Target, Cmr5 of the type III-B CRISPR RAMP module, from Desulfovibrionaceae: MLRSQQYSDLVFKEVERLLGRADFSHKRYKSLCRRAGGIFRTVGLIQFMAFIEAKADDDNNDHYKALGEQLRRELHELSLVEDFERDAFLRIVRTSQLPEYMHISRSVLELLQWHKRISEVMIVGEADDHDEGE

Starting design, a 91-residue minibinder: DELKFYLRQGKNFLNNKKANGEEFDKDTLEQFLEEMEDIIEEVAEDDDDDLDDIIEDVKLFFKYLAENYGFKELFDEWFEKLKKKLKKKKK

The site on Cmr5 comprised two largely helical stretches, F40 to Q47 and R94 to L109, with G44, S96 and Q97 in loops. It offered both hydrophobic side chains and backbone groups available for hydrogen bonding. All structures described here, and all verdicts on whether binding rose, fell or held steady, came from computation rather than measurement.

The binder's first helix spanned the site. Its F5 lay against target F40, R41, S105 and L109, its Y6 against M102 and R106, and its F13 against Q97, L98 and Y101. Binder Q9 and N12 hydrogen-bonded to the backbone of target R41 and V43, respectively, and binder N16 to target Q47. From the second helix, F32, E35, M36 and I39 covered target L98, P99 and M102. Each variant was compared with the working design, the best obtained up to that point.

The variant N12F+F13W was predicted to be harmless, though no better than the start, and was not adopted. In the first helix, F12 traded the asparagine's hydrogen bond for packing against target V43 and G44. W13 kept the contacts of phenylalanine and added a hydrogen bond to the backbone of target S96, as the indole NH allows. Elsewhere, binder K17 bonded to the backbone of target R94, while binder R8 left target T42. Gains and losses may have cancelled.

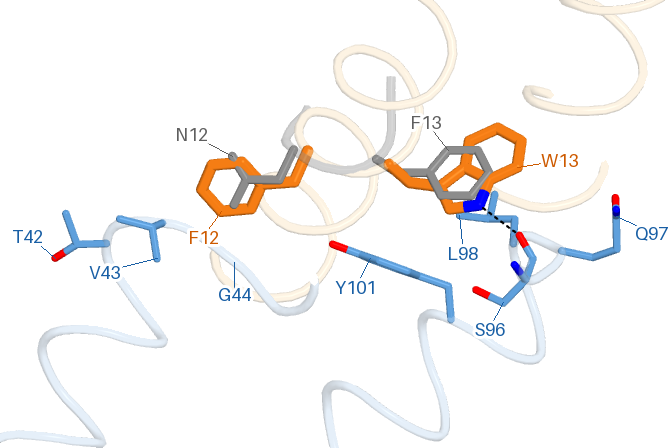
N12F+F13W beside target T42 to G44, S96 to L98 and Y101, with old side chains in gray, new ones in orange and target residues in blue. Each close-up shows one of several predicted models, with close polar atoms joined by dashes; the description keeps to bonds found in a majority of the models.

With N12H+N15R, the modelled interface deteriorated. Histidine preserved the hydrogen bond to the backbone of target V43 and packed on V43 and G44, while binder position 15 had no lasting contact before or after. The only recognizable loss was the packing of binder R8 on target T42, which the preceding variant had also lost without penalty, so the contacts left the decline unexplained.

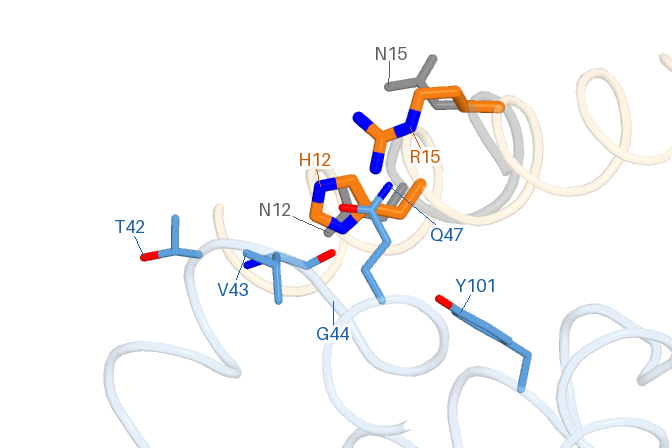
N12H+N15R, shown with target T42, V43, G44, Q47 and Y101.

L3V+F13W left predicted binding about where it was, and the starting design stayed in place. Neither leucine nor valine at binder position 3 engaged the target steadily. W13 again occupied the patch formed by target Q97, L98 and Y101 and bonded to the S96 backbone, while binder Y6 lost contact with target M102. The patch appeared to have room for a larger aromatic ring.

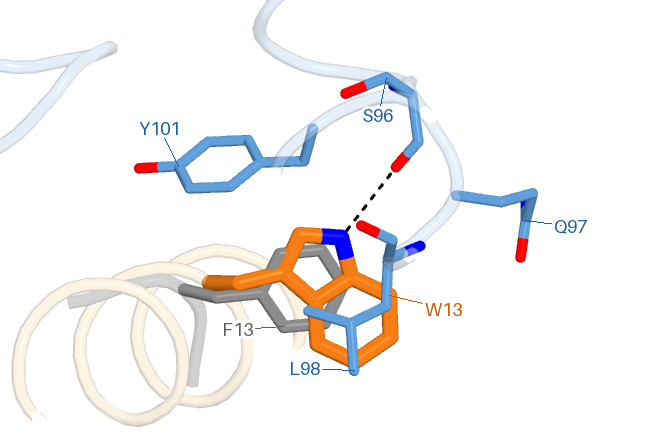
F13W among target S96, Q97, L98 and Y101.

Q9Y was predicted to destabilize the complex severely. In the middle of the first helix, the glutamine had linked the two stretches of the site, bonding to the backbone of target R41 while resting on M102. With tyrosine, the binder could not be placed on the target with confidence. A broad, rigid ring was probably a poor substitute for a slender chain with a polar tip.

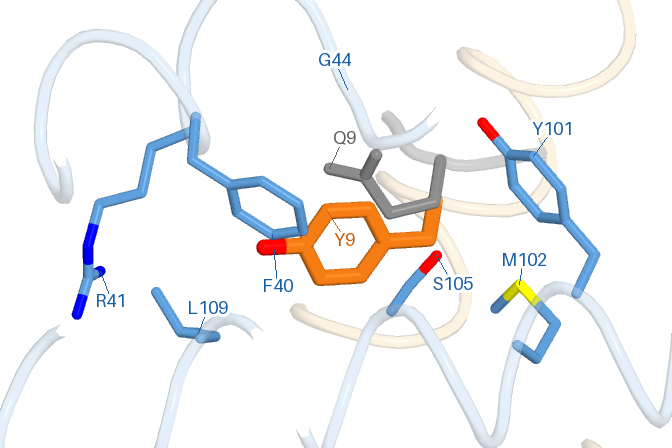
Q9Y, with target F40, R41, G44, Y101, M102, S105 and L109.

The replacement R8H was predicted to be harmful. Arginine had lain against target T42, whereas histidine formed a hydrogen bond to that residue's backbone, and binder K17 gained a bond to the backbone of target R94. The new bonds brought no net benefit. The long arginine side chain may have covered this surface better, although the contacts alone did not establish a cause.

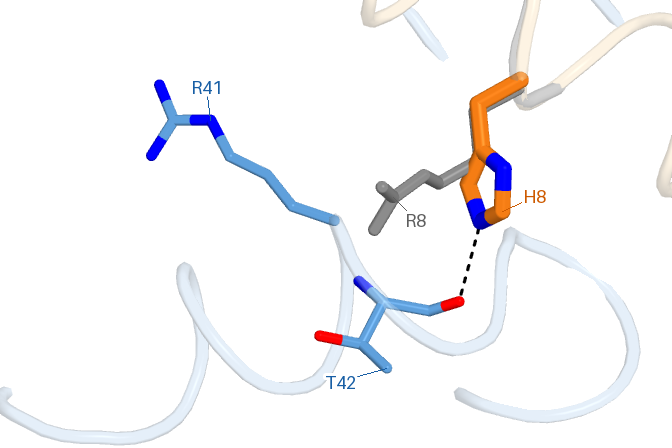
R8H next to target R41 and T42.

For F5M+Q9N, the modelled interface deteriorated sharply, and no reliable binding arrangement emerged. Methionine removed the binder ring that had fitted among target F40, R41, S105 and L109. Asparagine retained the amide of Q9 on a chain one methylene shorter, perhaps too short to span target R41 and M102. Either replacement, or both, could have been responsible.

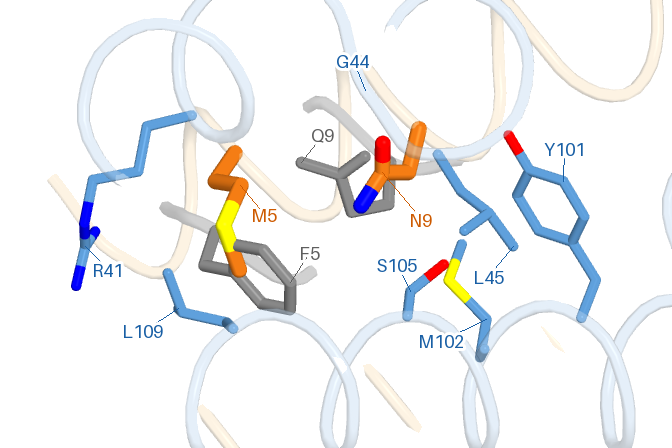
F5M+Q9N, with target R41, G44, L45, Y101, M102, S105 and L109.

N12W, too, was predicted to be very harmful. The small amide that had bonded to the backbone of target V43 gave way to the largest side chain, and the binder's placement became uncertain. Since the earlier variants with phenylalanine or histidine here had still docked, the indole plausibly exceeded the space beside the target's G44 loop.

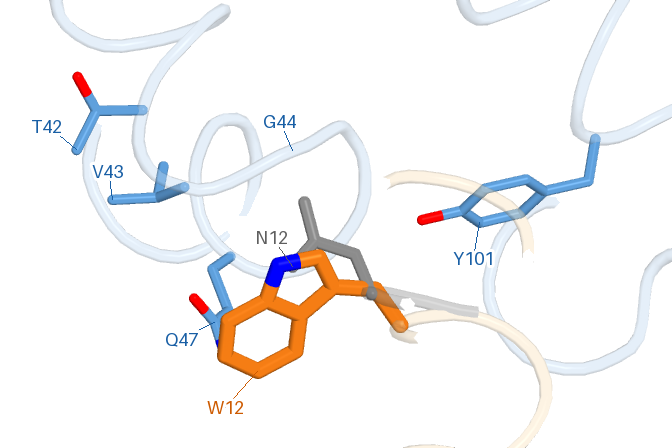
N12W near target T42, V43, G44, Q47 and Y101.

D1S+N20Q was predicted to stabilize the complex and became the working design. Position 1, at the binder's N-terminus, made no steady contact as either residue. Farther along the first helix, N20 had only grazed target R94, whereas the longer Q20 packed against it and hydrogen-bonded to its backbone. Binder K17 also bonded to that backbone. Added reach was a reasonable explanation, but the two replacements were never separated, and removing the charge at position 1 may have contributed.

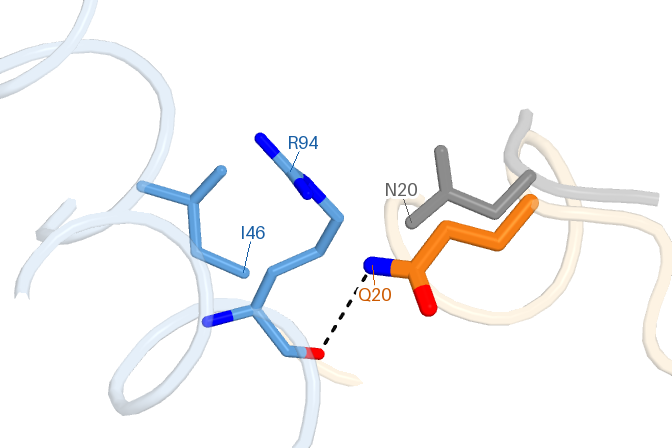
N20Q, shown with target I46 and R94.

On this new background, N12A+F32T was predicted to destabilize the complex greatly. Binder N12 was by now only in light contact with target T42, V43, G44 and Y101, and alanine was similarly marginal. In the second helix, threonine scarcely reached target L98, which F32 had covered. Binder Q9 and Q20 also lost their hydrogen bonds to the target backbone. Uncovering the leucine seemed a likely cost, although its share could not be distinguished from that of N12A.

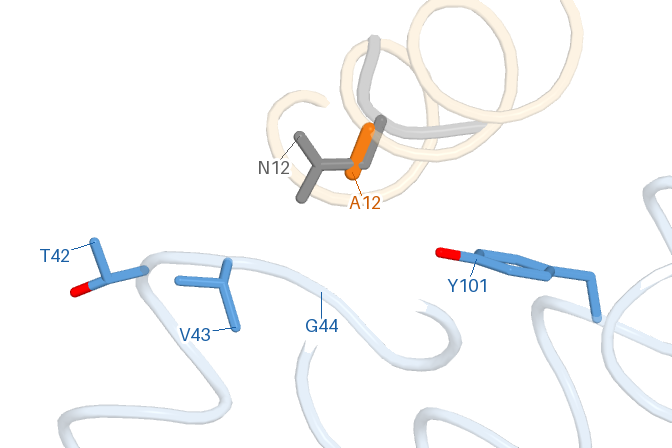
N12A beside target T42, V43, G44 and Y101.

The modelled interface also deteriorated with Q20Y+E35Y. Y20 still packed on target R94 but lacked the glutamine's hydrogen bond. In the second helix, Y35 kept the glutamate's contacts with target L98 and P99 and extended to M102, while binder Y6 lost its packing on target R106. Extra aromatic surface apparently did not make up for what the pair of replacements disturbed.

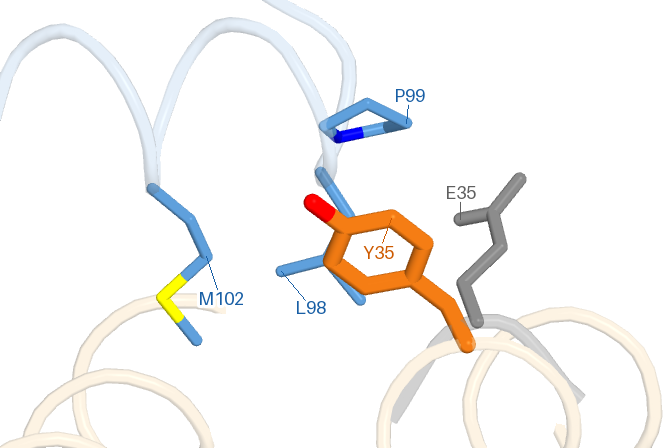
E35Y against target L98, P99 and M102.

F13H+E35D was predicted to be strongly harmful. Like tryptophan, histidine bonded to the backbone of target S96, but it no longer packed on Q97, retaining only L98 and Y101. D35 stayed against target L98 and P99. Binder R8 left target T42 and bonded to the R41 backbone, while binder Q9 lost its bond there. A smaller, more polar ring may have covered the hydrophobic patch poorly, though the shortened acid could also have mattered.

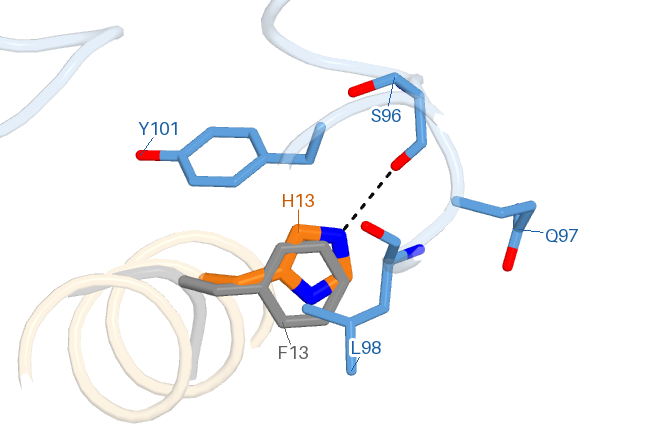
F13H among target S96, Q97, L98 and Y101.

F13W alone was predicted to be harmless, with no gain to carry forward. Tryptophan maintained the packing on target Q97, L98 and Y101 and added its bond to S96. Binder R8 again replaced Q9 as the partner of the target R41 backbone, so that exchange was not necessarily costly. The comparison with histidine suggested that coverage of the patch counted for more than the bond to S96.

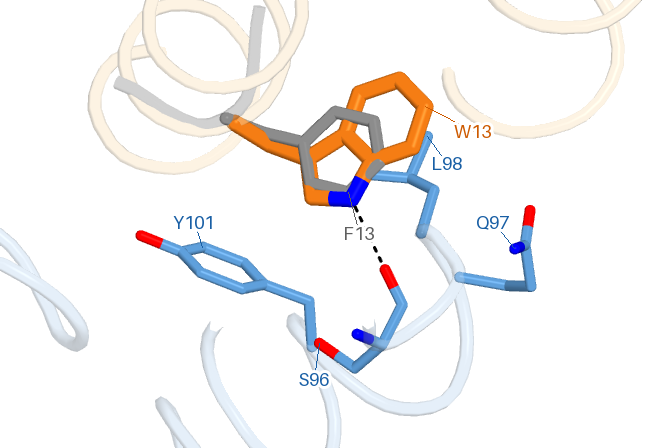
F13W as a single replacement, with target S96, Q97, L98 and Y101.

With F13I, the modelled interface deteriorated drastically, leaving no dependable placement for the binder. Isoleucine is hydrophobic, but it is smaller than phenylalanine and branches close to the backbone. It presumably could not reproduce the broad, flat face that phenylalanine and tryptophan presented to target Q97, L98 and Y101.

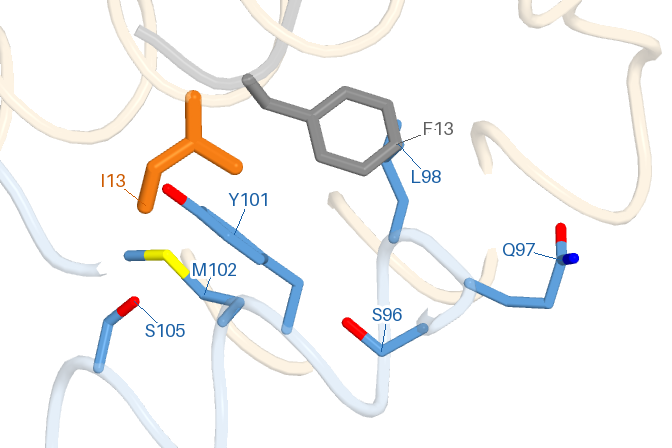
F13I, with target S96, Q97, L98, Y101, M102 and S105.

N16S was predicted to be helpful and was incorporated into the working design. This first-helix asparagine no longer had its original bond to target Q47 and simply packed on I46, a contact that serine preserved. Binder N12 now packed on target V43, while binder Q20 lost its hydrogen bond to R94. The smaller side chain may have let the helix settle more comfortably against the target, an inference that the contacts supported only in part.

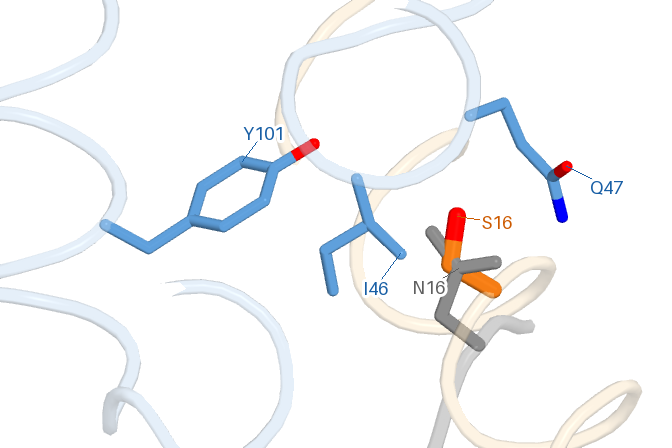
N16S near target I46, Q47 and Y101.

A19K made no appreciable difference to predicted binding and was not retained. The alanine, in the binder's first helix, had no steady partner, and lysine merely brushed target Q47. The bond from binder Q20 to the target R94 backbone returned without evident benefit. Position 19 seemed to lie at the rim, where a flexible, charged side chain could remain in solvent.

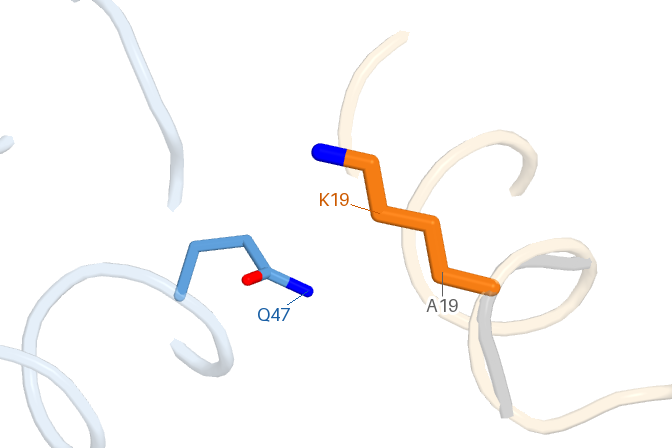
A19K and target Q47.

N12F+A19K was predicted to destabilize the complex. In the working design, binder N12 bonded to the backbone of target T42 and packed on V43 and G44. Phenylalanine touched the same residues but could not form that bond, and binder Q9 lost its bond to target R41. K19 and Q20 behaved as in the preceding variant. Because A19K alone had been neutral, N12F was the likelier cause, although it had been tolerated alongside F13W in the starting design.

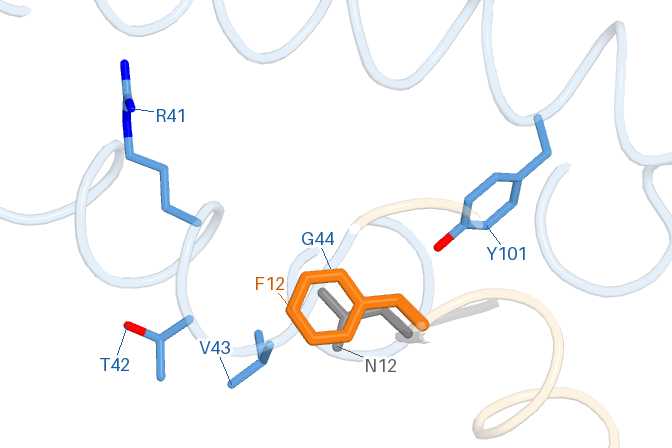
N12F from the N12F+A19K variant, with target R41 to G44 and Y101.

N12F+D38P was likewise predicted to be harmful. F12 again packed on target T42, V43 and G44, and the bonds from binder positions 12 and 9 to the target backbone again disappeared. Position 38 had no steady target contact as either residue, but proline could have distorted the binder's second helix. The recurring losses suggested that, in this background, a ring at position 12 disturbed hydrogen bonding along target R41 and T42.

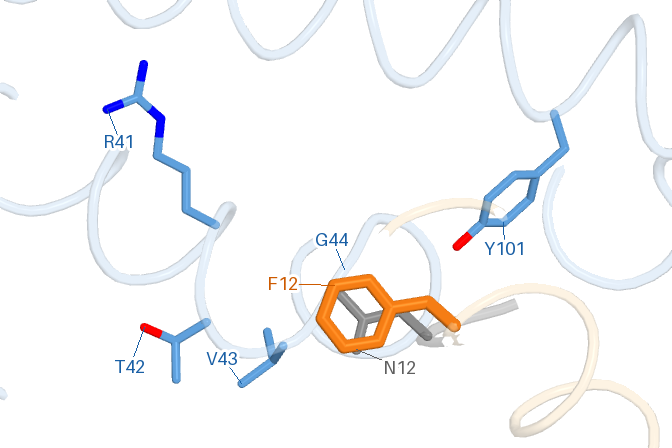
N12F from the N12F+D38P variant, with target R41 to G44 and Y101.

The best design overall carried D1S+N16S+N20Q. It had a confidently modelled interface and was predicted to bind far better than the start.

Final design: SELKFYLRQGKNFLNSKKAQGEEFDKDTLEQFLEEMEDIIEEVAEDDDDDLDDIIEDVKLFFKYLAENYGFKELFDEWFEKLKKKLKKKKK

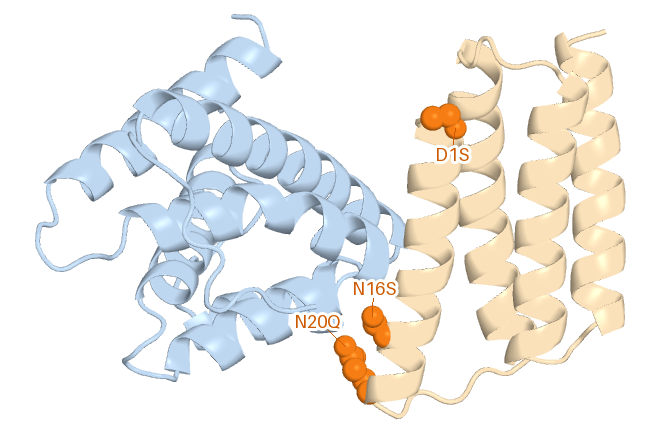
The whole final complex, with the target in pale blue, the binder in pale orange and the side chains that differ from the start as orange spheres.

The predictions favored a binder that covered the hydrophobic surface of Cmr5 and presented modestly sized polar groups to its backbone. Binder position 13 called for a large aromatic side chain, phenylalanine or tryptophan, against target Q97, L98 and Y101. Binder F32, E35, M36 and I39 completed the cover over target L98, P99 and M102, while F5 and Y6 lay along the helix from M102 to L109, with E2 forming a salt bridge to target R106. The evidence for keeping F5, F32 and E35 came only from paired replacements, and E2, Y6, M36 and I39 were never varied.

Along target R41 to I46, the predictions favored arginine at binder position 8, glutamine at 9, asparagine at 12 and the small serine at 16. Near target R94 and S96, binder K17 supplied backbone hydrogen bonds, and Q20, introduced together with S1, supplied packing. They argued against tyrosine at 9, bulky rings at 12, especially tryptophan, and isoleucine or probably histidine at 13. An added hydrogen bond was not in itself a sign of better predicted binding, and the fit of each side chain to its space appeared to matter more.